The binder covers a loop-rich patch on a MaoC-like domain-containing protein from Diplodia seriata, where prolines and acidic side chains lie beside a short stretch of strand. It is a nanobody, and each candidate carries substitutions made on the incumbent, the best design so far. Every structure and every effect on binding described here is computed, and none is measured.

Target sequence: MFDIRPKHPPDFTHTLVPTPSLLFRYSALTFNAHAIHLDPHYCRTVEGHRNLLFHGPLSFSLLATLLQNNLPPGRRIAQLEYRNLAPLYCDEPVKLCGRKADTSPSNGKSGGKGDKYEVWAETPEGGLAVKGTAYVIAA

Starting nanobody: QVQLAESGGGLVQPGGSLRLSCSASGGLFGITWVGWYRQAPGKQRELVASITLSRGDGTNYADSVKGRFTISRDNVEKRVYLEMNNLKPEDTAVYYCNAYRDGDEYWGQGTQVTVSS

Folding the sequences together gives this model.
Amino acid sequence: MFDIRPKHPPDFTHTLVPTPSLLFRYSALTFNAHAIHLDPHYCRTVEGHRNLLFHGPLSFSLLATLLQNNLPPGRRIAQLEYRNLAPLYCDEPVKLCGRKADTSPSNGKSGGKGDKYEVWAETPEGGLAVKGTAYVIAA
Amino acid sequence: QVQLAESGGGLVQPGGSLRLSCSASGGLFGITWVGWYRQAPGKQRELVASITLSRGDGTNYADSVKGRFTISRDNVEKRVYLEMNNLKPEDTAVYYCNAYRDGDEYWGQGTQVTVSS
């Protein structure tokens, strides 16, 4: 396994199994025709990956969507930052996760960043593939 | 709707072998990935082996079972197998298969594997 794992259980999750058609559509929409997203033979023989790679920016978009769908009414994402830590693959489950970070007294007081959330994507092994921090404020 | 069923668990001595089977109602159509997870008492569920059923099938194993466990599929019987060799007491757990069809997640009820002298 990877030595980087989530430190806390999620409050909300969504799992998807990316398909080649999803990756093709995303590549088309973003004008990104890199073979790592489109050609499994290239992935295996040139890059040494077992399958097509899931796009980093797509994982960001899906994590943002997961978080937005799990916010109370009248709340919005003000900021979301992320890092890619390990590959995610086509035809395997990608578990998208989020949690409200443990309490900070930043809710409308000094500093005013908003409520802090952690979002991440897990490999099927339970390792961290994407890690992100979000701040959520009144809409 | 898919129903997953595991079979093949049991009691074996250390060094023994078992073969687990996972079947899906309606066969493997529309399933591109199957994982075998295990959960020992007081521990979190962990992935031990997985197989991608798409073109250019791929297998993956946890370090703790690599070289001892083999995951495979049988397209005739429409099953996924986990062949477990050289079993150790730390392999004792309930084993579950996990799969996805049309974006929905499915788990079996589990099959107990006990490795004890």
């Amino acid at each position: 396994m990877f030595d980087i794992r989530p430190k806390h259980p999620p409050d909300f999750t969504h799992t998807l199994v990316p398909t080649p058609s999803l990756l093709f559509r995303y590549s088309a929409l973003t004008f990104n025709a890199h073979a790592i997203h489109l050609d499994p033979h290239y992935c295996r023989t040139v890059e040494g990956h077992r399958n097509l790679l899931f796009h980093g920016p797509l994982s960001f978009s899906l994590l943002a969507t997961l978080l937005q769908n799990n916010l109370p009414p009248g709340r919005r994402i003000a900021q979301l930052e992320y890092r890619n830590l390990a590959p995610l693959y086509c035809d395997e489950p990608v578990k998208l996760c989020g949690r409200k970070a443990d309490t900070s007294p930043s809710n409308g007081k000094s500093g005013g960043k908003g409520d802090k959330y952690e979002v991440w994507a897990e490999t099927p092994e339970g390792g961290l593939a994407v890690k992100g921090t979000a701040y959520v404020i009144a809409a | 709707q898919v129903q997953l069923a595991e079979s093949g668990g049991g009691l074996v001595q250390p060094g023994g072998s078992l073969r687990l089977s996972c079947s899906a109602s309606g066969g493997l159509f529309g399933i591109t990935w199957v994982g075998w997870y295990r959960q020992a008492p007081g521990k979190q569920r962990e992935l031990v082996a997985s197989i991608t059923l798409s073109r250019g099938d791929g297998t993956n194993y946890a370090d703790s079972v690599k070289g001892r466990f083999t995951i495979s599929r049988d397209n005739v019987e429409k099953r996924v197998y986990l062949e477990m060799n050289n079993l150790k007491p730390e392999d004792t757990a309930v084993y579950y298969c996990n799969a996805y069809r049309d974006g929905d997640e499915y788990w079996g009820q589990g099959t107990q594997v006990t490795v004890s002298s």

Residues are numbered sequentially along each chain, not by an antibody scheme.

## Lysine at 100

Is Tyr100Lys, in the binder's CDR3, predicted to impair binding? Yes, it is. The tyrosine rests against the target's Thr15, Val17 and Pro93, whereas the lysine candidate cannot be placed with confidence. A long, charged chain probably suits this largely nonpolar patch poorly. Tyr100 stays.

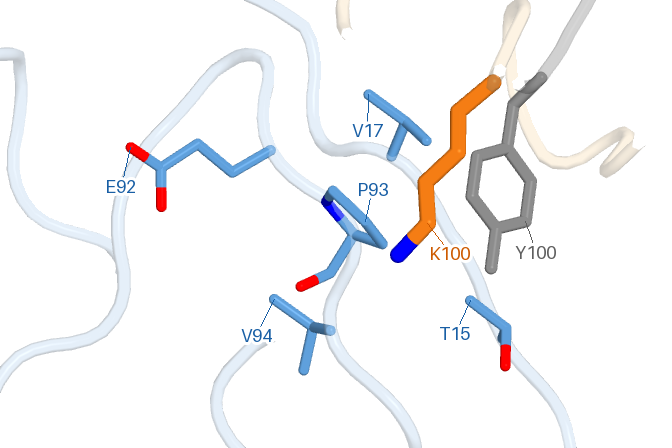
Tyr100Lys laid onto the earlier pose, with the old side chain gray, the new one orange and the target's residues, including Thr15, Val17 and Pro93, blue. In every panel, a dashed line is a polar contact in that particular model; a bond that most other predictions lack is treated as absent in the text.

## Asparagine at 100

What verdict would you give Tyr100Asn? Neutral; predicted binding is about flat. Asparagine keeps the contact with the target's Val17 but gives up Thr15 and Pro93. The ring therefore seems dispensable here, but its removal gains nothing, and the incumbent stands.

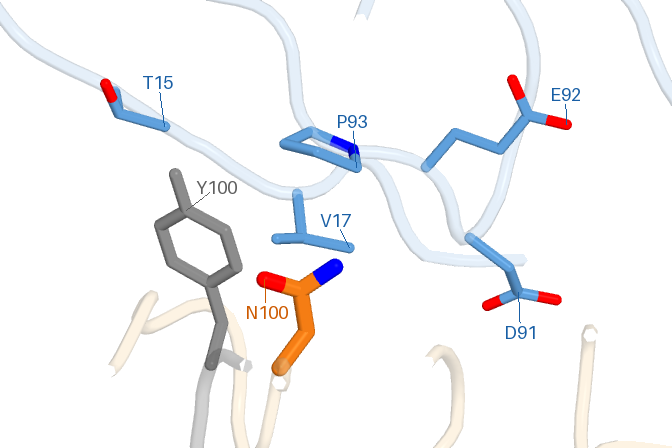
Tyr100Asn near the target's Thr15, Val17 and Pro93.

## Threonine at 54

Should I expect Ser54Thr, in CDR2, to leave binding intact or change it? Expect a change for the worse. The serine hydrogen-bonds to the target's Asp91, and with threonine the model finds no reliable arrangement. The hydroxyl is still available, so the added methyl may crowd the site or turn it away. Ser54 is kept.

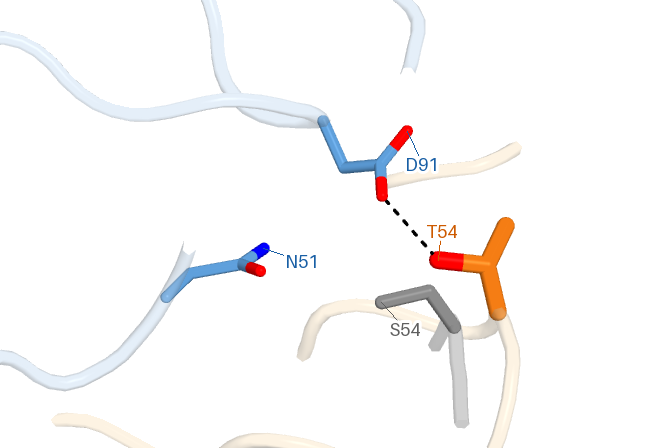
Ser54Thr with the target's Asn51 and Asp91.

## Arginine at 100

Would Tyr100Arg help or hurt the interaction? It is predicted to hurt. The tyrosine's fit against the target's Thr15, Val17 and Pro93 gives way to an uncertain placement. As with lysine, a long cationic side chain seems ill matched to this patch, and the candidate is dropped.

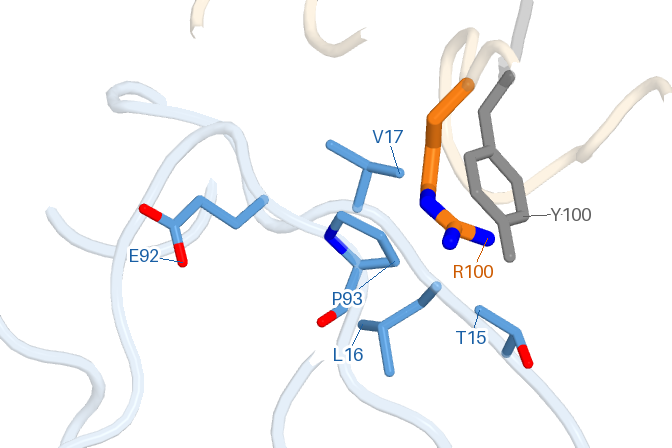
Tyr100Arg laid onto the earlier pose, by the target's Thr15, Val17 and Pro93.

## Isoleucine at 103

How would you characterise Gly103Ile, in CDR3? Unfavourable: modelled binding suffers. Glycine only grazes the target's Thr15, and the isoleucine candidate has no dependable binding mode. A bulky, branched side chain may restrict the loop's shape. Gly103 remains.

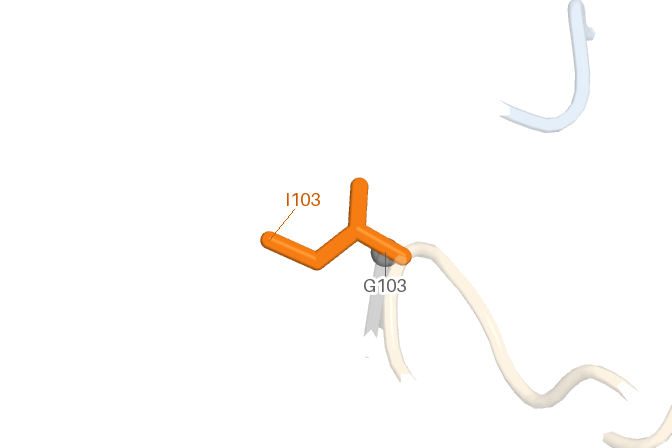
Gly103Ile, with no target residue near enough to be drawn.

## Lysine at 32

Would one expect Thr32Lys, in CDR1, to lower predicted binding? No; better binding is predicted. Threonine sits against the target's Asp91, whereas lysine only brushes it, and the binder's Ser54 loses its hydrogen bond to that aspartate. These contacts do not explain the gain, though general attraction to an acidic loop might contribute. This candidate becomes the incumbent.

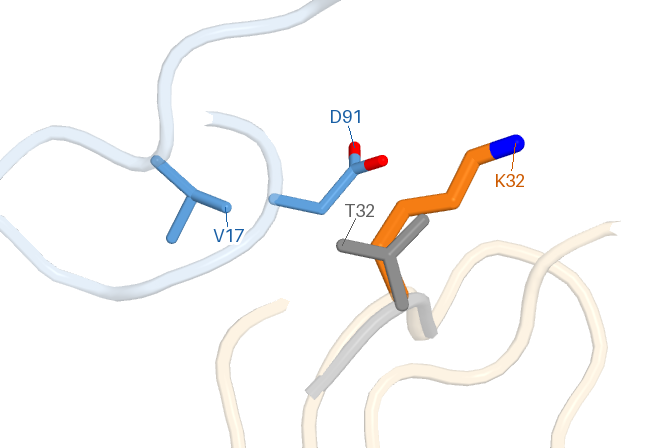
Thr32Lys beside the target's Val17 and Asp91.

## Valine at 33

Does Trp33Val, in CDR1, impair predicted binding? Yes, severely. The tryptophan spreads over the target's Asp91, Glu92, Pro93 and Pro124, and with valine the complex is no longer modelled convincingly. Proline rings stack well against aromatic faces, and valine is probably too small to stand in. Trp33 is retained.

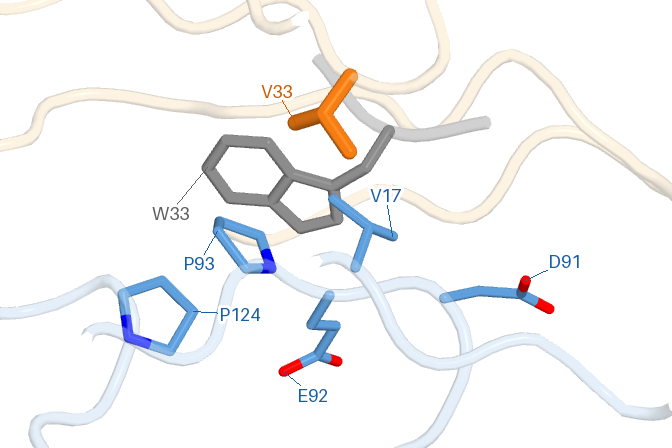
Trp33Val among the target's Asp91, Glu92, Pro93 and Pro124.

## Asparagine at 103

What is the verdict on Gly103Asn? Favourable; computed binding goes up. Where glycine scarcely reaches the target's Thr15, asparagine lies against Leu16 and hydrogen-bonds to the backbone of Val17. Exposed backbone offers polar partners that isoleucine's side chain cannot use, which may explain their different results. Asn103 joins Lys32 in the incumbent.

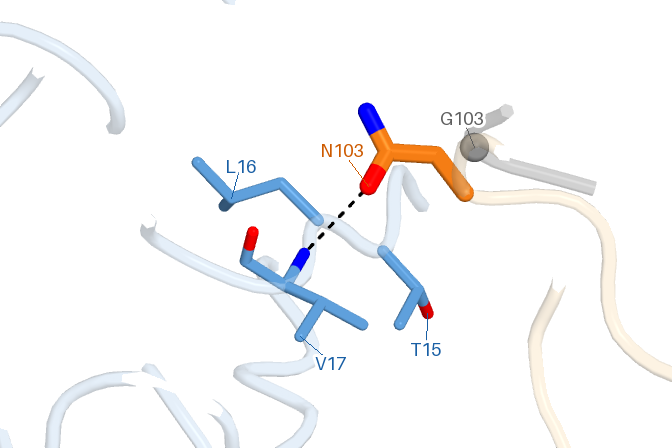
Gly103Asn alongside the target's Thr15, Leu16 and Val17.

## Glutamate at 33

Should I expect Trp33Glu to preserve binding or alter it? Expect it to become much worse. Tryptophan covers the target's Glu92, Pro93 and Pro124, while the glutamate candidate finds no trustworthy position. It loses the aromatic face and presumably brings negative charge close to an acidic loop. The incumbent is unchanged.

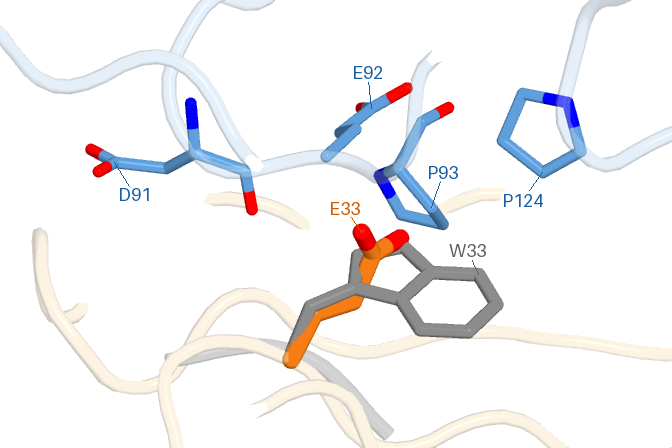
Trp33Glu laid onto the earlier pose, near the target's Asp91, Glu92, Pro93 and Pro124.

## Glutamate at 100, leucine at 103

Would Tyr100Glu together with Asn103Leu help or hurt? The pair is predicted to hurt badly. In the incumbent, Tyr100 meets the target's Thr15, Val17 and Pro93, and Asn103 meets Leu16 and the Val17 backbone; the candidate's placement is unreliable. Glutamate puts charge on a largely nonpolar patch and leucine's side chain cannot hydrogen-bond, but their shares of the loss cannot be separated. Neither is kept.

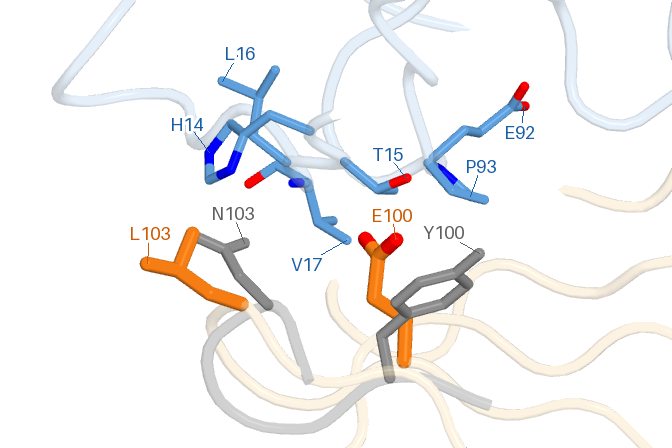
Tyr100Glu and Asn103Leu laid onto the earlier pose, by the target's Thr15, Leu16, Val17 and Pro93.

## Arginine at 100, new background

How does Tyr100Arg fare with Lys32 and Asn103 in place? Very unfavourably: predicted binding falls far below the incumbent's. Tyrosine's contacts with the target's Thr15, Val17 and Pro93 again give way to a doubtful model. The repeat suggests that the mismatch belongs to this site, and Tyr100 stays.

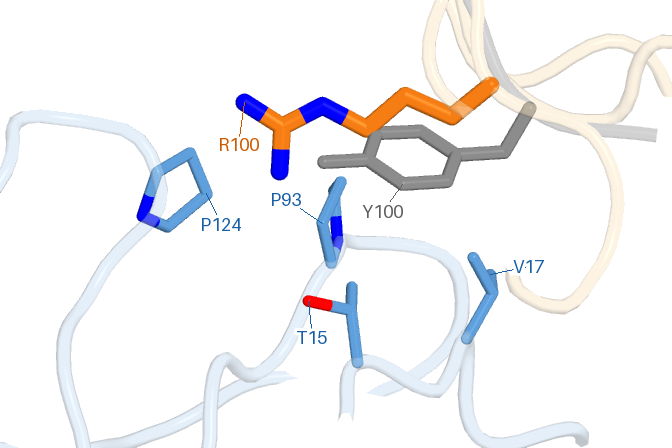
Tyr100Arg near the target's Thr15, Val17, Pro93 and Pro124.

## Lysine at 33

Is the Trp33Lys candidate expected to bind less well than the incumbent? Yes, it is predicted to bind far less well. The ring over the target's Glu92, Pro93 and Pro124 is gone, and no credible complex emerges. Since both charges fare poorly here, a flat nonpolar surface seems to matter more than complementing the nearby acids. The substitution is discarded.

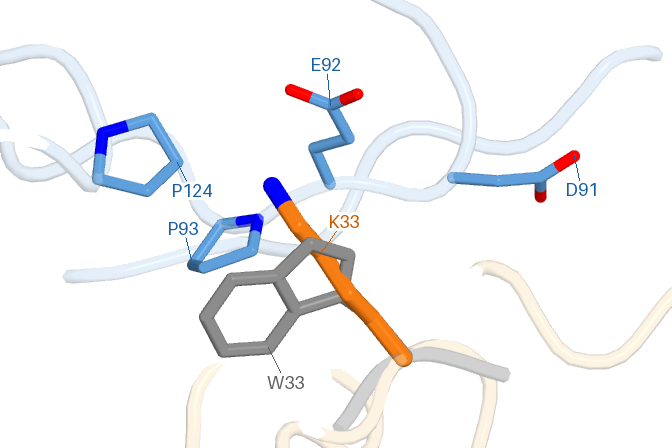
Trp33Lys laid onto the earlier pose, by the target's Asp91, Glu92, Pro93 and Pro124.

## Valine at 100

Does Tyr100Val weaken modelled binding? Yes, it does. Valine keeps the target's Val17 and Pro93 but loses Thr15, and the binder shifts. Its Lys32 gains a salt bridge and Ser54 a hydrogen bond, both to the target's Asp91, while its Arg55 reaches Pro40.

In exchange, the binder's Tyr37 loses its hydrogen bond to the target's Pro124 backbone, Thr52 leaves Asp91, and Asn60 no longer rests on Arg50. These losses apparently outweigh the gains, so the incumbent holds.

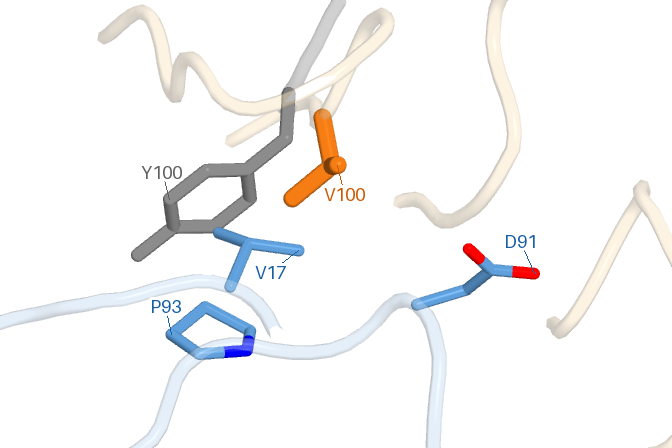
Tyr100Val with the old binder laid onto the new pose, near the target's Val17, Asp91 and Pro93.

## Phenylalanine at 33

What verdict does Trp33Phe earn? Favourable; predicted binding rises. Phenylalanine covers the same target residues, Glu92, Pro93 and Pro124. The binder's Ser54 also regains its hydrogen bond to Asp91, and its Arg55 makes a backbone hydrogen bond with the target's Arg44. The smaller ring may preserve the aromatic fit while letting CDR2 settle closer. Phe33 is carried forward.

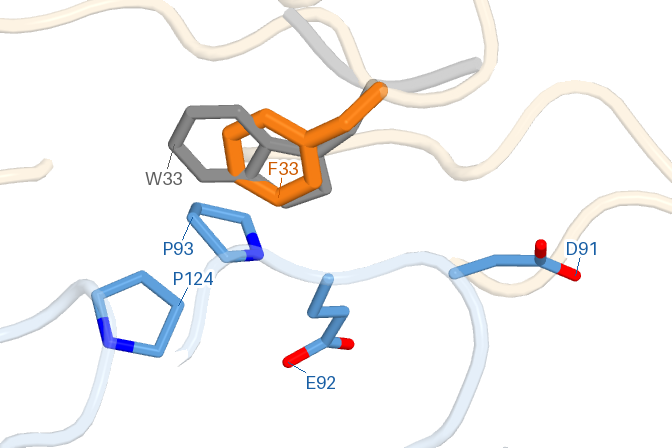
Trp33Phe against the target's Glu92, Pro93 and Pro124.

## Valine at 32, aspartate at 103

Should I expect Lys32Val with Asn103Asp to leave binding intact or change it? Expect a change for the better. Valine, like lysine, only skims the target's Val17 and Asp91. Aspartate, like asparagine, lies against Leu16 and hydrogen-bonds to the Val17 backbone. The unchanged contacts leave the gain unexplained, and neither substitution can be credited alone. Both enter the incumbent.

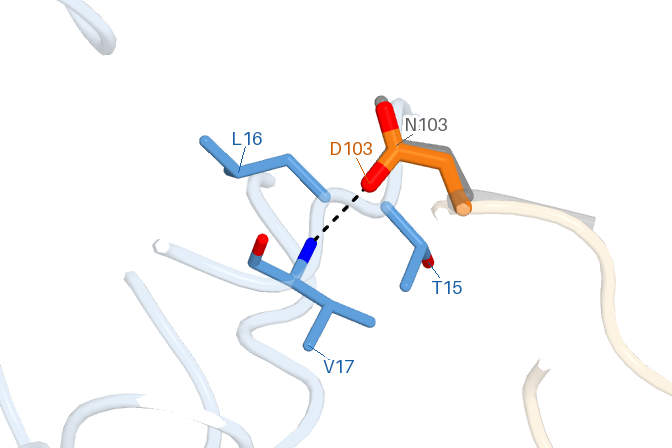
Asn103Asp, one substitution of the pair, beside the target's Thr15, Leu16 and Val17.

## Isoleucine at 58

Would Gly58Ile, in CDR2, help or hurt? It is predicted to help. Glycine makes only glancing contact with the target's Arg44 and Arg50, whereas isoleucine nestles against Arg50 and Asn51. It probably fills a gap, since even a charged residue like arginine offers a hydrocarbon stem to lean on. Ile58 is adopted.

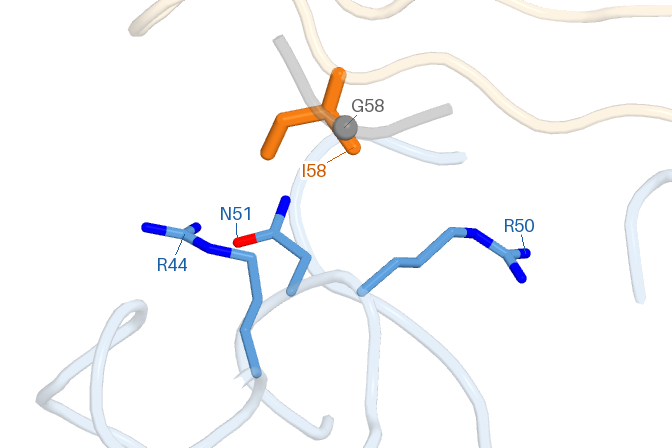
Gly58Ile near the target's Arg44, Arg50 and Asn51.

## Tryptophan at 55

How would you characterise Arg55Trp, in CDR2? Unfavourable: computed binding declines. Both side chains rest on the target's Pro20, so the contacts do not account for the loss. Arginine's flexibility or charge may be useful here, and Arg55 stays.

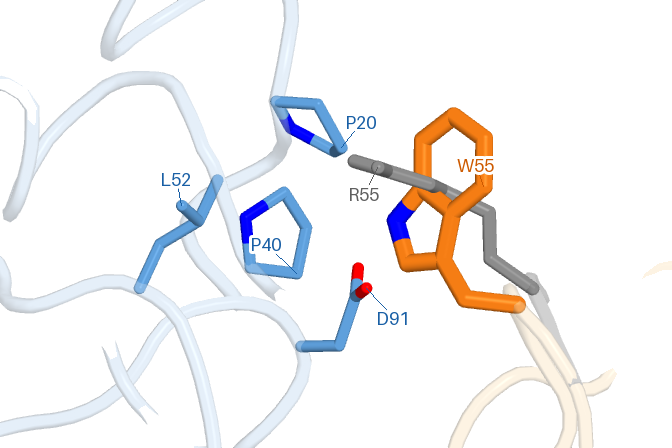
Arg55Trp with the target's Pro20, Pro40, Leu52 and Asp91.

## The resulting design

The best design overall carries Thr32Val, Trp33Phe, Gly58Ile and Gly103Asp. It is predicted to bind far better than the starting nanobody, and its interface is modelled with confidence.

Final sequence: QVQLAESGGGLVQPGGSLRLSCSASGGLFGIVFVGWYRQAPGKQRELVASITLSRGDITNYADSVKGRFTISRDNVEKRVYLEMNNLKPEDTAVYYCNAYRDDDEYWGQGTQVTVSS

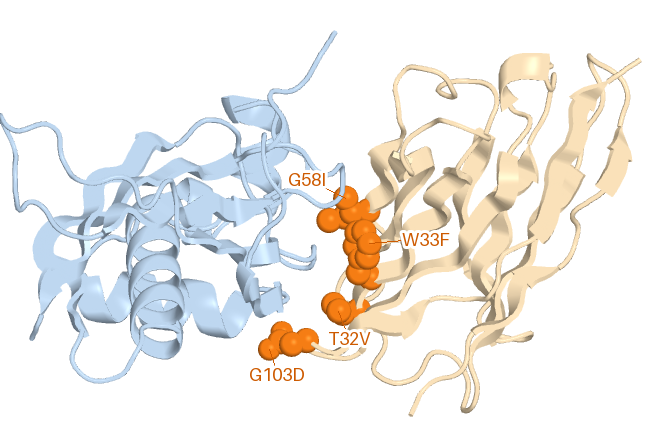
The whole final complex, with the target pale blue, the binder pale orange and the side chains that differ from the start as orange spheres.

## What this target wants

The predictions favour an aromatic ring at binder position 33, over the target's Glu92, Pro93 and Pro124, with phenylalanine ahead of tryptophan. At 100 they favour tyrosine against Thr15, Val17 and Pro93, although asparagine does about as well in the starting background. Position 103 suits asparagine or aspartate, which can hydrogen-bond to the Val17 backbone, and 58 suits isoleucine against Arg50 and Asn51.

Around the target's Asp91, the favoured design has the binder's Ser54 as a hydrogen-bond partner, with Thr52 and Val32 alongside; valine's own contribution is unresolved. Its Arg55 rests on Pro20. The framework also takes part, though no candidate varies it: Tyr37 hydrogen-bonds to the target's Pro124 backbone, Leu47 lies against Pro124 and Glu125, and Asn60 hydrogen-bonds to Arg50 and Glu125.

The predictions argue against valine or charged side chains at binder position 33, and against lysine, arginine or valine at 100. They also disfavour threonine at 54, tryptophan at 55, isoleucine at 103, and the pairing of glutamate at 100 with leucine at 103.